# Substitutions in a minibinder against Spt5

The target was Spt5, a transcription elongation factor, from Nitrososphaerota. Its binding site comprised an exposed strand edge and the helices and loops around it.

Target sequence: MAQEIKTHLFAVRTTGGQEKVVMNLLQNKIKTGQINIYSVLLVDNLKGYIVVEAKDANAAFDALQGIRHIRGQLRGEMEFKDIEGYLVTKSTATQFAADNIVEIIGGPFKGMKATVTRVDNDKQEATVILLDAPYQLPVTVDSNYLKLSTSS

Starting minibinder, 93 residues: GAYIYRMTIFIKPHPELIHAQLLRKRLGIDLAEVMAEDEDGPIPAAPAVELRDRDGEILYLRTESATATRIGGAIIIRFEATEVSKAEYERLQ

Here is the predicted structure of the unmutated complex.
Amino acid sequence: MAQEIKTHLFAVRTTGGQEKVVMNLLQNKIKTGQINIYSVLLVDNLKGYIVVEAKDANAAFDALQGIRHIRGQLRGEMEFKDIEGYLVTKSTATQFAADNIVEIIGGPFKGMKATVTRVDNDKQEATVILLDAPYQLPVTVDSNYLKLSTSS
Amino acid sequence: GAYIYRMTIFIKPHPELIHAQLLRKRLGIDLAEVMAEDEDGPIPAAPAVELRDRDGEILYLRTESATATRIGGAIIIRFEATEVSKAEYERLQ
């Protein structure tokens, strides 16, 4: 009876532009034998993310403890089809511009609509003004947490 | 055209890992063969590949390099490719 390894994939957010630093920190942690995960993928055109292969979400979370530039682990597992899409995304530059209306799909402002005022492609961040807020305060959010809002 | 760089660190290398299956199926890189060697440097890979994005669009790529580096028991696979036309992709097959 062949023994099969059962693993799962988890997306982990990083500060945009710091993915290679994170991978170097992981390499150092590997030398000390303190990592209980199987593999990690970086795709340069998928800014702000790495994909961890681990037995479960807790193993992925524990392996990344203390590593700088980790911004969080997305909920849920990734599937093979999800990784393929990340691997071949051609448009990794700005998909947002000033005055675009966007919906925030993650983070503390999830569910809110906003108007983009500035985009920082190097950090994968956008500054937005929330449409439903009681006053006009610029908020900087992860651009991967934004999608264009279809206005009609 | 587009340029992609992909780095996979195998902390616990195993040919059945999802990332290893991705390398084999999409890039023609066989982790089991890399695991059987002990030298760093260039490794076999497909000369050209096609990959799909989330929108279903096909990206045709010429492989520029594929290398392996070993750190302790871990293996680091680096892959670099550039976008080419479908016609060029077909010539590289």
């Amino acid at each position: 009876m062949a023994q099969e390894i059962k693993t799962h994939l988890f997306a982990v957010r990083t500060t945009g532009g710091q993915e290679k630093v994170v991978m170097n920190l992981l390499q150092n942690k590997i030398k000390t034998g303190q990592i209980n995960i199987y593999s990690v993928l970086l795709v340069d055109n998928l800014k702000g993310y790495i994909v961890v292969e681990a037995k479960d979400a807790n193993a992925a979370f524990d392996a990344l403890q203390g590593i700088r530039h980790i911004r969080g682990q997305l909920r849920g597992e990734m599937e093979f089809k999800d990784i393929e899409g990340y691997l071949v995304t051609k448009s990794t530059a700005t998909q947002f511009a000033a005055d675009n209306i966007v919906e925030i799909i993650g983070g503390p402002f999830k569910g809110m609509k906003a108007t983009v005022t500035r985009v920082d492609n190097d950090k994968q961040e956008a500054t937005v003004i929330l449409l439903d807020a009681p006053y006009q305060l610029p908020v900087t959010v992860d651009s991967n947490y934004l999608k264009l809002s279809t206005s009609s | 055209g587009a340029y992609i760089y992909r780095m996979t660190i195998f902390i616990k290398p195993h040919p059945e890992l999802i990332h290893a299956q991705l390398l084999r199926k999409r890039l023609g890189i066989d982790l089991a063969e890399v695991m059987a060697e002990d030298e760093d440097g260039p490794i076999p890979a497909a000369p050209a590949v096609e990959l799909r994005d989330r929108d279903g669009e096909i990206l045709y790529l010429r492989t520029e390099s594929a290398t392996a580096t070993r750190i302790g028991g871990a293996i680091i696979i680096r892959f670099e490719a550039t976008e080419v036309s479908k016609a060029e992709y077909e010539r590289l097959q």

The binder's first strand and the following loop formed backbone hydrogen bonds with target Tyr38, Val40, Leu42 and Asp44, while its first helix covered target Leu9, Phe80, Ile83 and Leu87. Every structure and binding outcome here came from computation rather than experiment.

## Trial 1: I4V

The starting design served as the first running best. I4V shortened binder Ile4, a first-strand residue that grazed target Asn45. The variant was predicted to bind about equally well and was not kept. Valine rested against target Val88, apparently an exchange of little consequence.

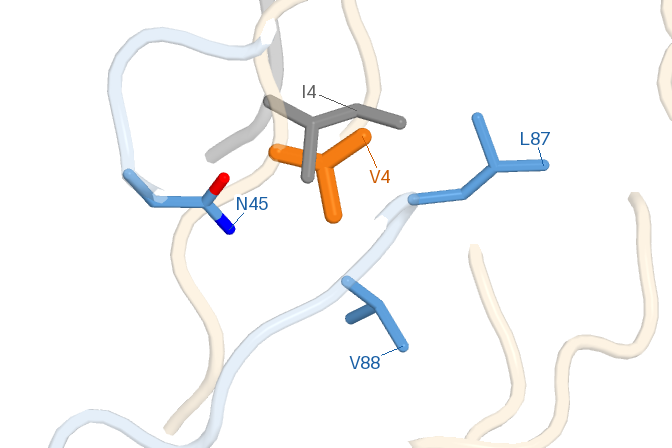
I4V is shown with the old side chain gray, the new one orange, and target Asn45, Leu87 and Val88 blue. Each close-up shows one of several predicted models, with close polar atoms joined by dashes; the text goes by what most predictions agree on, which may be fewer bonds.

## Trial 2: T8V, L17S, R54K

In the binder's first strand, Thr8 brushed target Val40 and Leu41. In its loops, Leu17 contacted target Tyr38 and Glu53, and Arg54 contacted target Gly85 and Tyr86. Our model estimated that T8V, L17S and R54K together boosted binding, and this became the running best.

Val8 settled against target Leu41, Ser17 made only faint contacts, and Lys54 formed a backbone hydrogen bond with target Gly85. Binder Arg6 also gained a salt bridge to target Asp44. Nonpolar valine plausibly suited its leucine neighbor, but no substitution was tested alone.

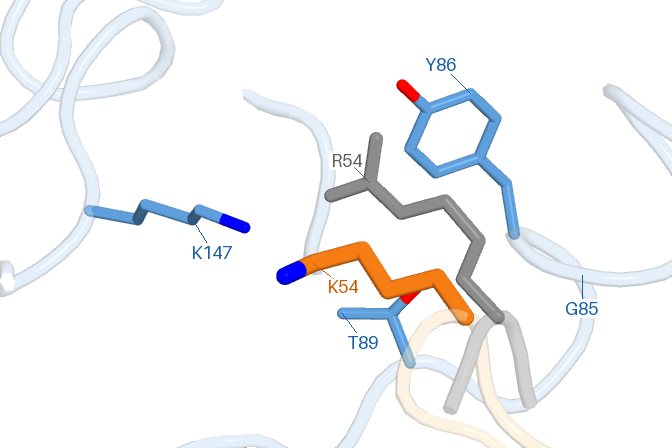
R54K is shown with target Gly85, Tyr86, Thr89 and Lys147.

## Trial 3: R26M

R26M replaced binder Arg26, a first-helix residue that touched target Leu87 and formed a salt bridge with target Glu84. With it in place, predicted engagement was worse than for the running best, which stood. Methionine reached target Phe80, Glu84 and Leu87, but these contacts probably could not make up for the lost charge pair.

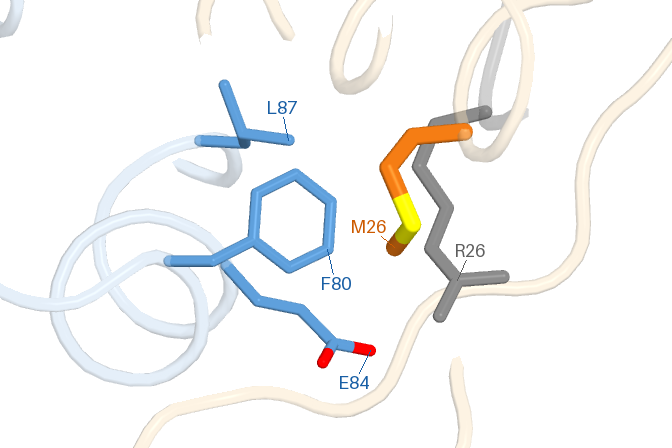
R26M is shown with target Phe80, Glu84 and Leu87.

## Trial 4: K12M, K25F, R26N

Binder loop residue Lys12 hydrogen-bonded to target Asn36 and Tyr38. In the binder's helix, Lys25 skimmed target Phe80 and Arg26 paired with target Glu84. Applied to the running best, K12M, K25F and R26N strongly disfavored predicted binding and were dropped.

Met12 lost the bond to target Asn36, Phe25 found no steady partner, Asn26 lacked the salt bridge, and the binder shifted. Losing these polar anchors may have contributed.

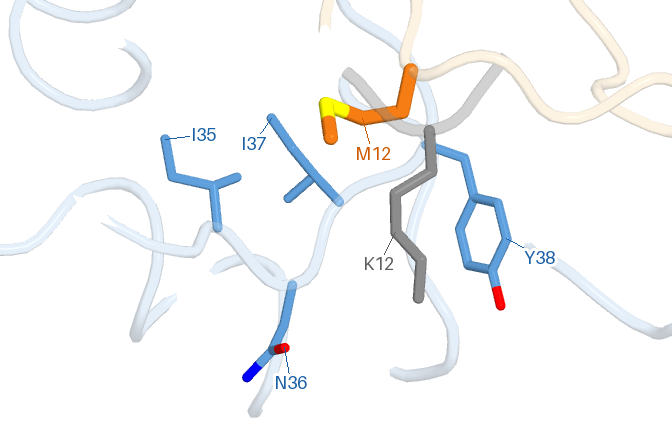
K12M is shown with target Ile35, Asn36, Ile37 and Tyr38.

## Trial 5: E16I

Binder loop residue Glu16 lay just within reach of target Ile5. Following E16I, the target was expected to be bound worse than by the running best, so glutamate stayed. Isoleucine met target Ile5 more fully, but binder Leu22 and Lys54 lost contact with target Glu84 and Tyr86, respectively. Those losses may have outweighed the local gain.

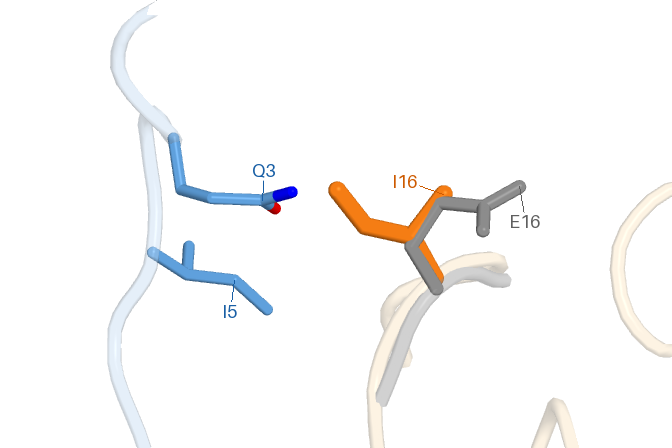
E16I is shown with target Gln3 and Ile5.

## Trial 6: F10N, I18K, L27F

Binder Phe10, in the first strand, lay against target Ser39. In the binder's helix, Ile18 contacted target His8, Leu9 and Glu53, while Leu27 had no steady partner. Next to the running best, the F10N, I18K and L27F variant was predicted to bind far worse and was discarded.

The binder moved, with Asn10 bonding to the backbone of target Leu42, Lys18 leaving target Leu9, and Phe27 reaching target Leu87. The strand pairing seemed to have slipped, though no single substitution could be blamed.

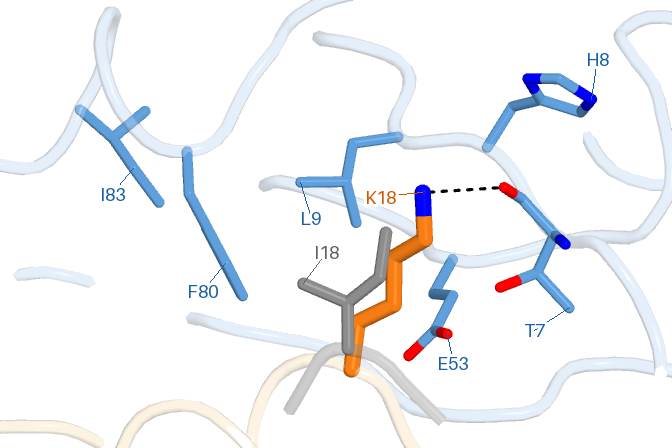
I18K is shown with target Thr7, His8, Leu9, Glu53 and Phe80.

## Trial 7: I9M, F10Q, K25R

In the binder's first strand, Ile9 touched target Met23 and Gln27 and bonded to the backbone of target Val40, while Phe10 met target Ser39. Binder Lys25 grazed target Phe80. Our model estimated that I9M, F10Q and K25R greatly diminished binding, and none was kept.

Gln10 took over the bond to target Val40, and Met9 now faced target Leu41, again suggesting a strand out of register. Arg25 remained peripheral.

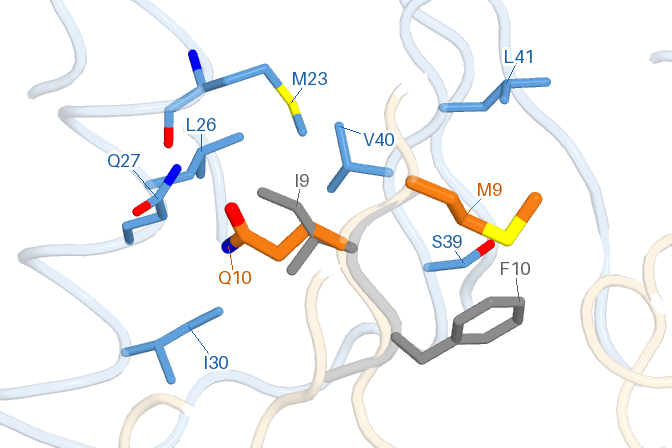
I9M and F10Q are shown with target Met23, Gln27, Ile30, Ser39, Val40 and Leu41.

## Trial 8: R6L

Binder Arg6, in the first strand, touched target Val43, formed a salt bridge with target Asp44 and bonded to the backbone of target Tyr86 and Leu87. With R6L in place, the target was predicted to be engaged better, making this the running best.

Leucine nestled against target Leu41 and Val43, and binder Tyr3 gained hydrogen bonds to target Asp44 and Thr89. A nonpolar side chain probably suited this hydrophobic patch, with Tyr3 compensating for the lost polar contacts.

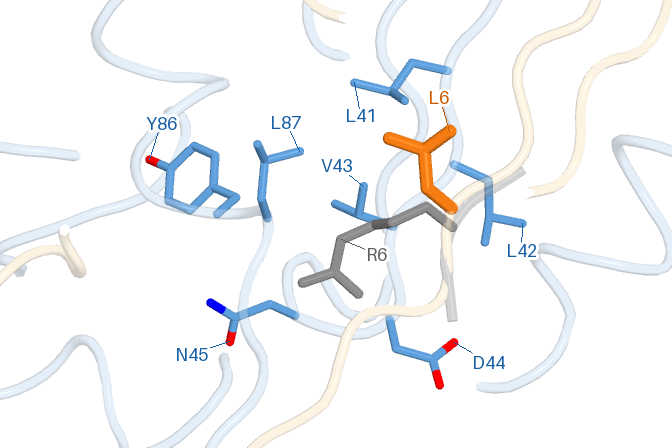
R6L is shown with target Leu41, Val43, Asp44, Tyr86 and Leu87.

## Trial 9: H19L

Binder helix residue His19 contacted target Leu9, Val40, Leu41 and Val51 and hydrogen-bonded to target Ser39. Applied to the running best, H19L was computed to be roughly binding-neutral and was not adopted. Leucine lost that hydrogen bond but still covered target Leu9 and Leu41 and kept a backbone bond to target Glu53, which perhaps sufficed.

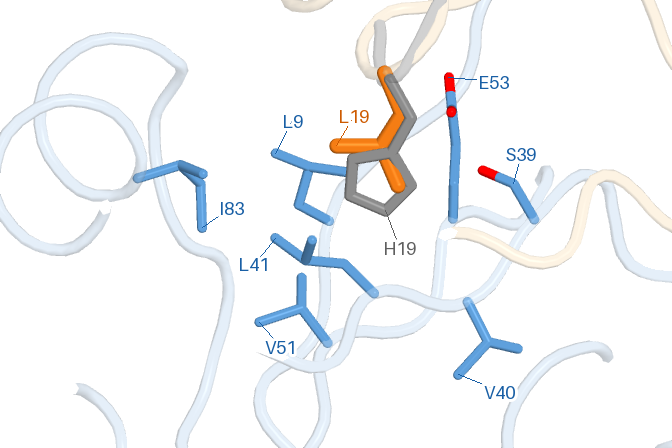
H19L is shown with target Leu9, Ser39, Leu41, Val51 and Glu53.

## Trial 10: I11V, E57D, G72P

Binder loop residue Ile11 touched target Ile30, Ile35, Ile37 and Ser39. Glu57, in the binder's third strand, paired with target Lys90, and binder loop residue Gly72 had no steady contact. Following I11V, E57D and G72P, expected binding was about the same, and the running best stood.

Val11 retained target Ile30 and Ile37, Asp57 preserved the salt bridge, and Pro72 reached target Lys31. Small losses and gains may have cancelled.

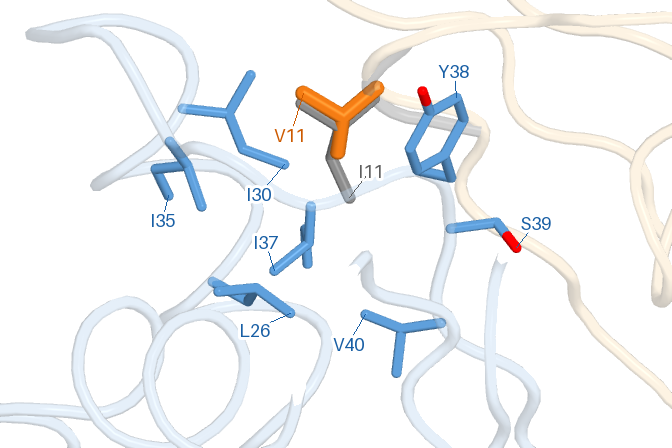
I11V is shown with target Ile30, Ile35, Ile37, Tyr38 and Ser39.

## Trial 11: M7Q

Binder Met7, in the first strand, leaned on target Met23 and bonded to the backbone of target Leu42. Next to the running best, the M7Q variant was predicted to bind about equally well and was set aside. Glutamine kept both interactions and added a hydrogen bond to target Gln27, possibly just repaying the cost of shielding a polar group from water.

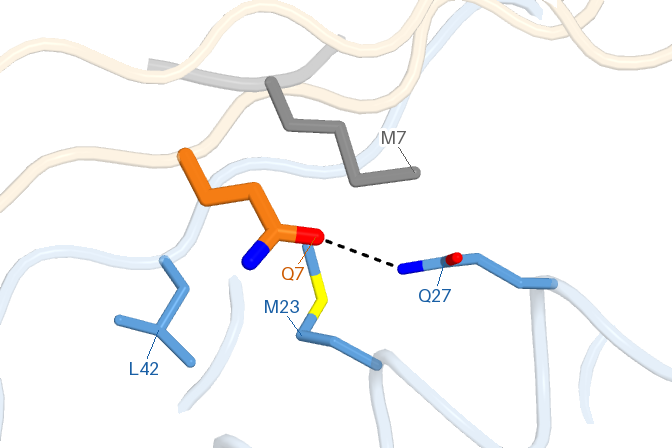
M7Q is shown with target Met23, Gln27 and Leu42.

## Trial 12: L6E

L6E replaced the binder leucine covering target Leu41 and Val43. Our model estimated that it diminished binding, so leucine stayed. Glutamate touched only target Leu41, and binder Tyr3 lost its hold on target Asp44. A negative charge was probably unwelcome on a hydrophobic patch beside that aspartate.

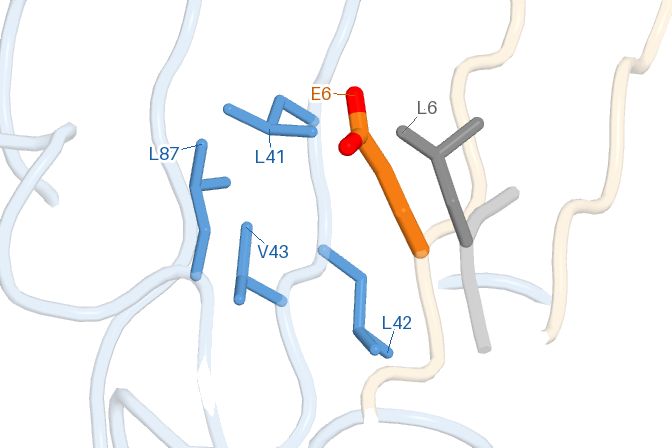
L6E is shown with target Leu41, Leu42, Val43 and Leu87.

## Trial 13: E16A

E16A trimmed the binder loop glutamate that brushed target Ile5. With it in place, modelled engagement was about as good as for the running best, which was retained. Alanine made similarly faint contact, suggesting that the earlier E16I penalty came from adding isoleucine rather than removing the charge.

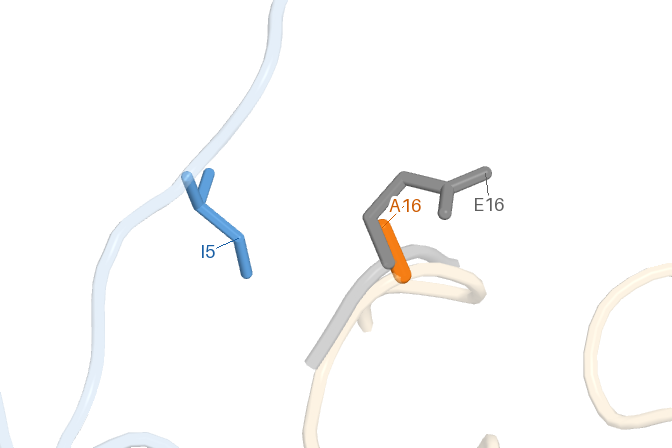
E16A is shown with target Ile5.

## Trial 14: A74S

Binder Ala74, in the fourth strand, sat against target Ile30. Applied to the running best, A74S was essentially neutral for predicted binding and was not carried forward. Serine held the same contact, presumably because it is nearly as small.

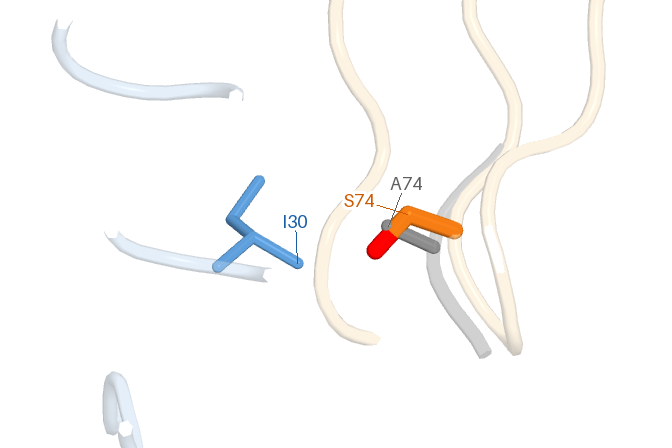
A74S is shown with target Ile30.

## Trial 15: G1H, L6H, I18P

The binder's terminal Gly1 skimmed target Thr89 and Ser91, its Leu6 covered target Leu41 and Val43, and its Ile18 met target Leu9, Glu53 and Phe80. Following G1H, L6H and I18P, the target was expected to be bound far worse, and the running best stood.

His1 had no lasting contact, His6 exchanged target Leu41 for Leu87, and binder Tyr3 lost its hydrogen bonds. Pro18, lacking an amide hydrogen, lost the backbone bond to target Glu53. Both strand and helix changes could have contributed.

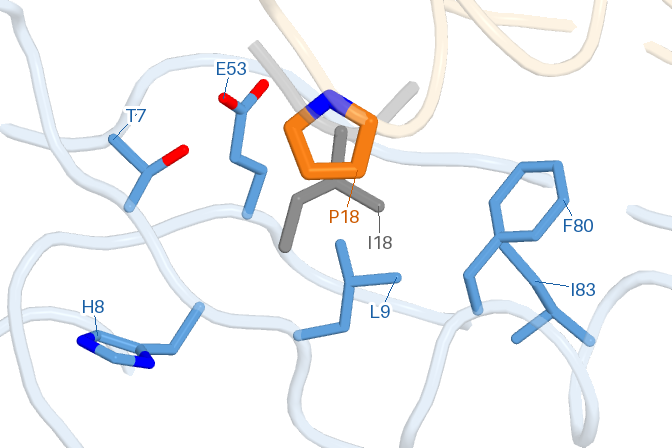
I18P is shown with target Leu9, Glu53 and Phe80.

## Trial 16: D55Y, E57L, G72W

Binder loop residues Asp55 and Gly72 had no steady target partners, while binder Glu57 paired with target Lys90. Next to the running best, the D55Y, E57L and G72W variant was predicted to bind about equally well and was not kept.

Tyr55 grazed target Tyr145, Leu57 gave up the salt bridge, and Trp72 lay against target Lys31. Either that bridge mattered little or the new contacts offset its loss.

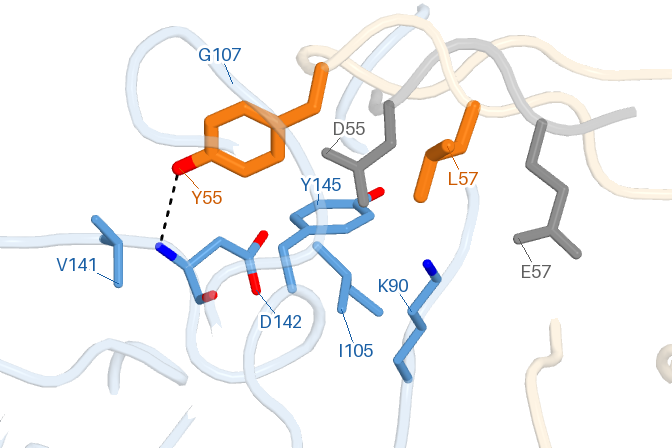
D55Y and E57L are shown with nearby target residues, including Lys90 and Tyr145.

## Trial 17: A2Q

Ala2, near the binder's amino terminus, lightly touched target Val88, Thr89 and Lys90. Our model estimated that A2Q hardly changed binding, so alanine stayed. Glutamine bonded to the backbone of target Thr89, while binder Tyr3 lost its bonds to target Asp44 and Thr89, apparently an even trade.

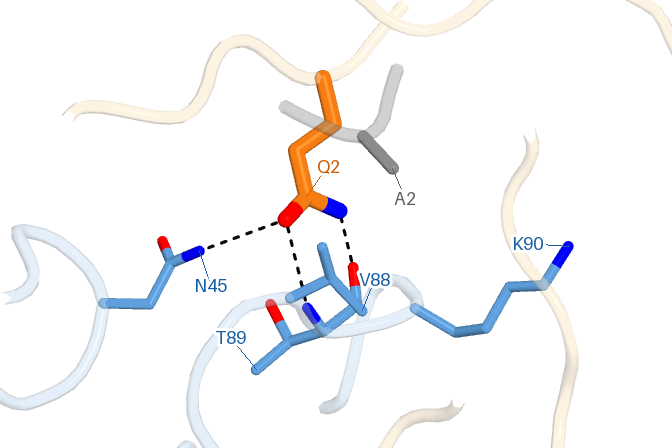
A2Q is shown with target Asn45, Val88, Thr89 and Lys90.

## Trial 18: I9Q, H14W, A74M

Binder Ile9 contacted target Met23, Leu26 and Gln27, binder loop residue His14 met target Ile5, and binder Ala74 touched target Ile30. With I9Q, H14W and A74M in place, predicted engagement was worse than for the running best, and they were dropped.

Gln9 bonded to the backbone of target Met23 but lost target Leu26. Trp14 added target Tyr38, and Met74 added target Gln27. A polar residue in a largely hydrophobic spot was a plausible cause, although it was not isolated.

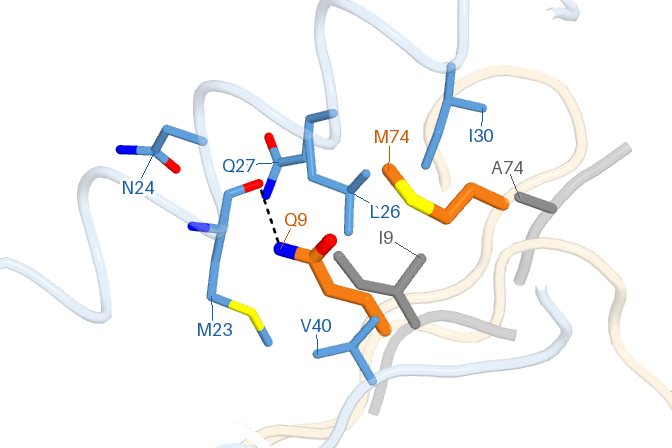
I9Q and A74M are shown with target Met23, Leu26, Gln27, Ile30 and Val40.

## The final design and what Spt5 favored

The overall best came from trial 8 and carried R6L, T8V, L17S and R54K. Its predicted binding was far better than the starting design's, with a confidently modelled interface.

Final sequence: GAYIYLMVIFIKPHPESIHAQLLRKRLGIDLAEVMAEDEDGPIPAAPAVELRDKDGEILYLRTESATATRIGGAIIIRFEATEVSKAEYERLQ

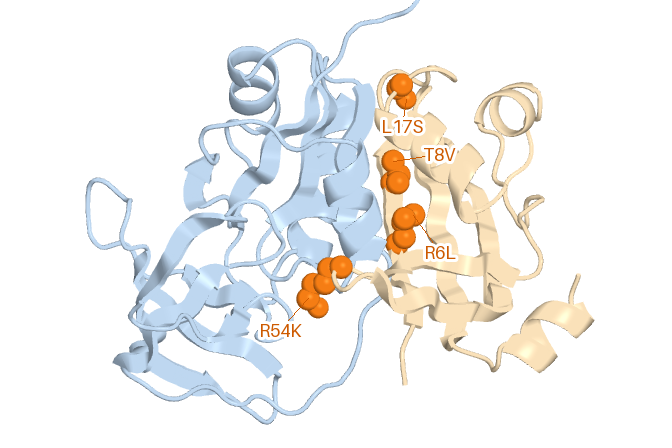
The final complex is shown with the target pale blue, the binder pale orange, and side chains that differ from the start as orange spheres.

The predictions favored a binder whose positions 5, 7, 9, 11 and 12 stayed in backbone register with the target's strand edge. They preferred leucine to either charged residue tried at binder position 6, over target Leu41 and Val43, and arginine at 26, opposite target Glu84. Less certainly, grouped substitutions supported nonpolar binder residues at Val8, Ile9, Phe10 and Ile18, along with Lys12 beside target Asn36.

Binder position 7 tolerated glutamine, 19 leucine and 74 serine, while extra contacts at the periphery brought no clear predicted gain. The predictions argued against isoleucine at 16, against removing the salt bridge at 26, and against combinations that put polar residues at 9 or 10, or lysine or proline at 18.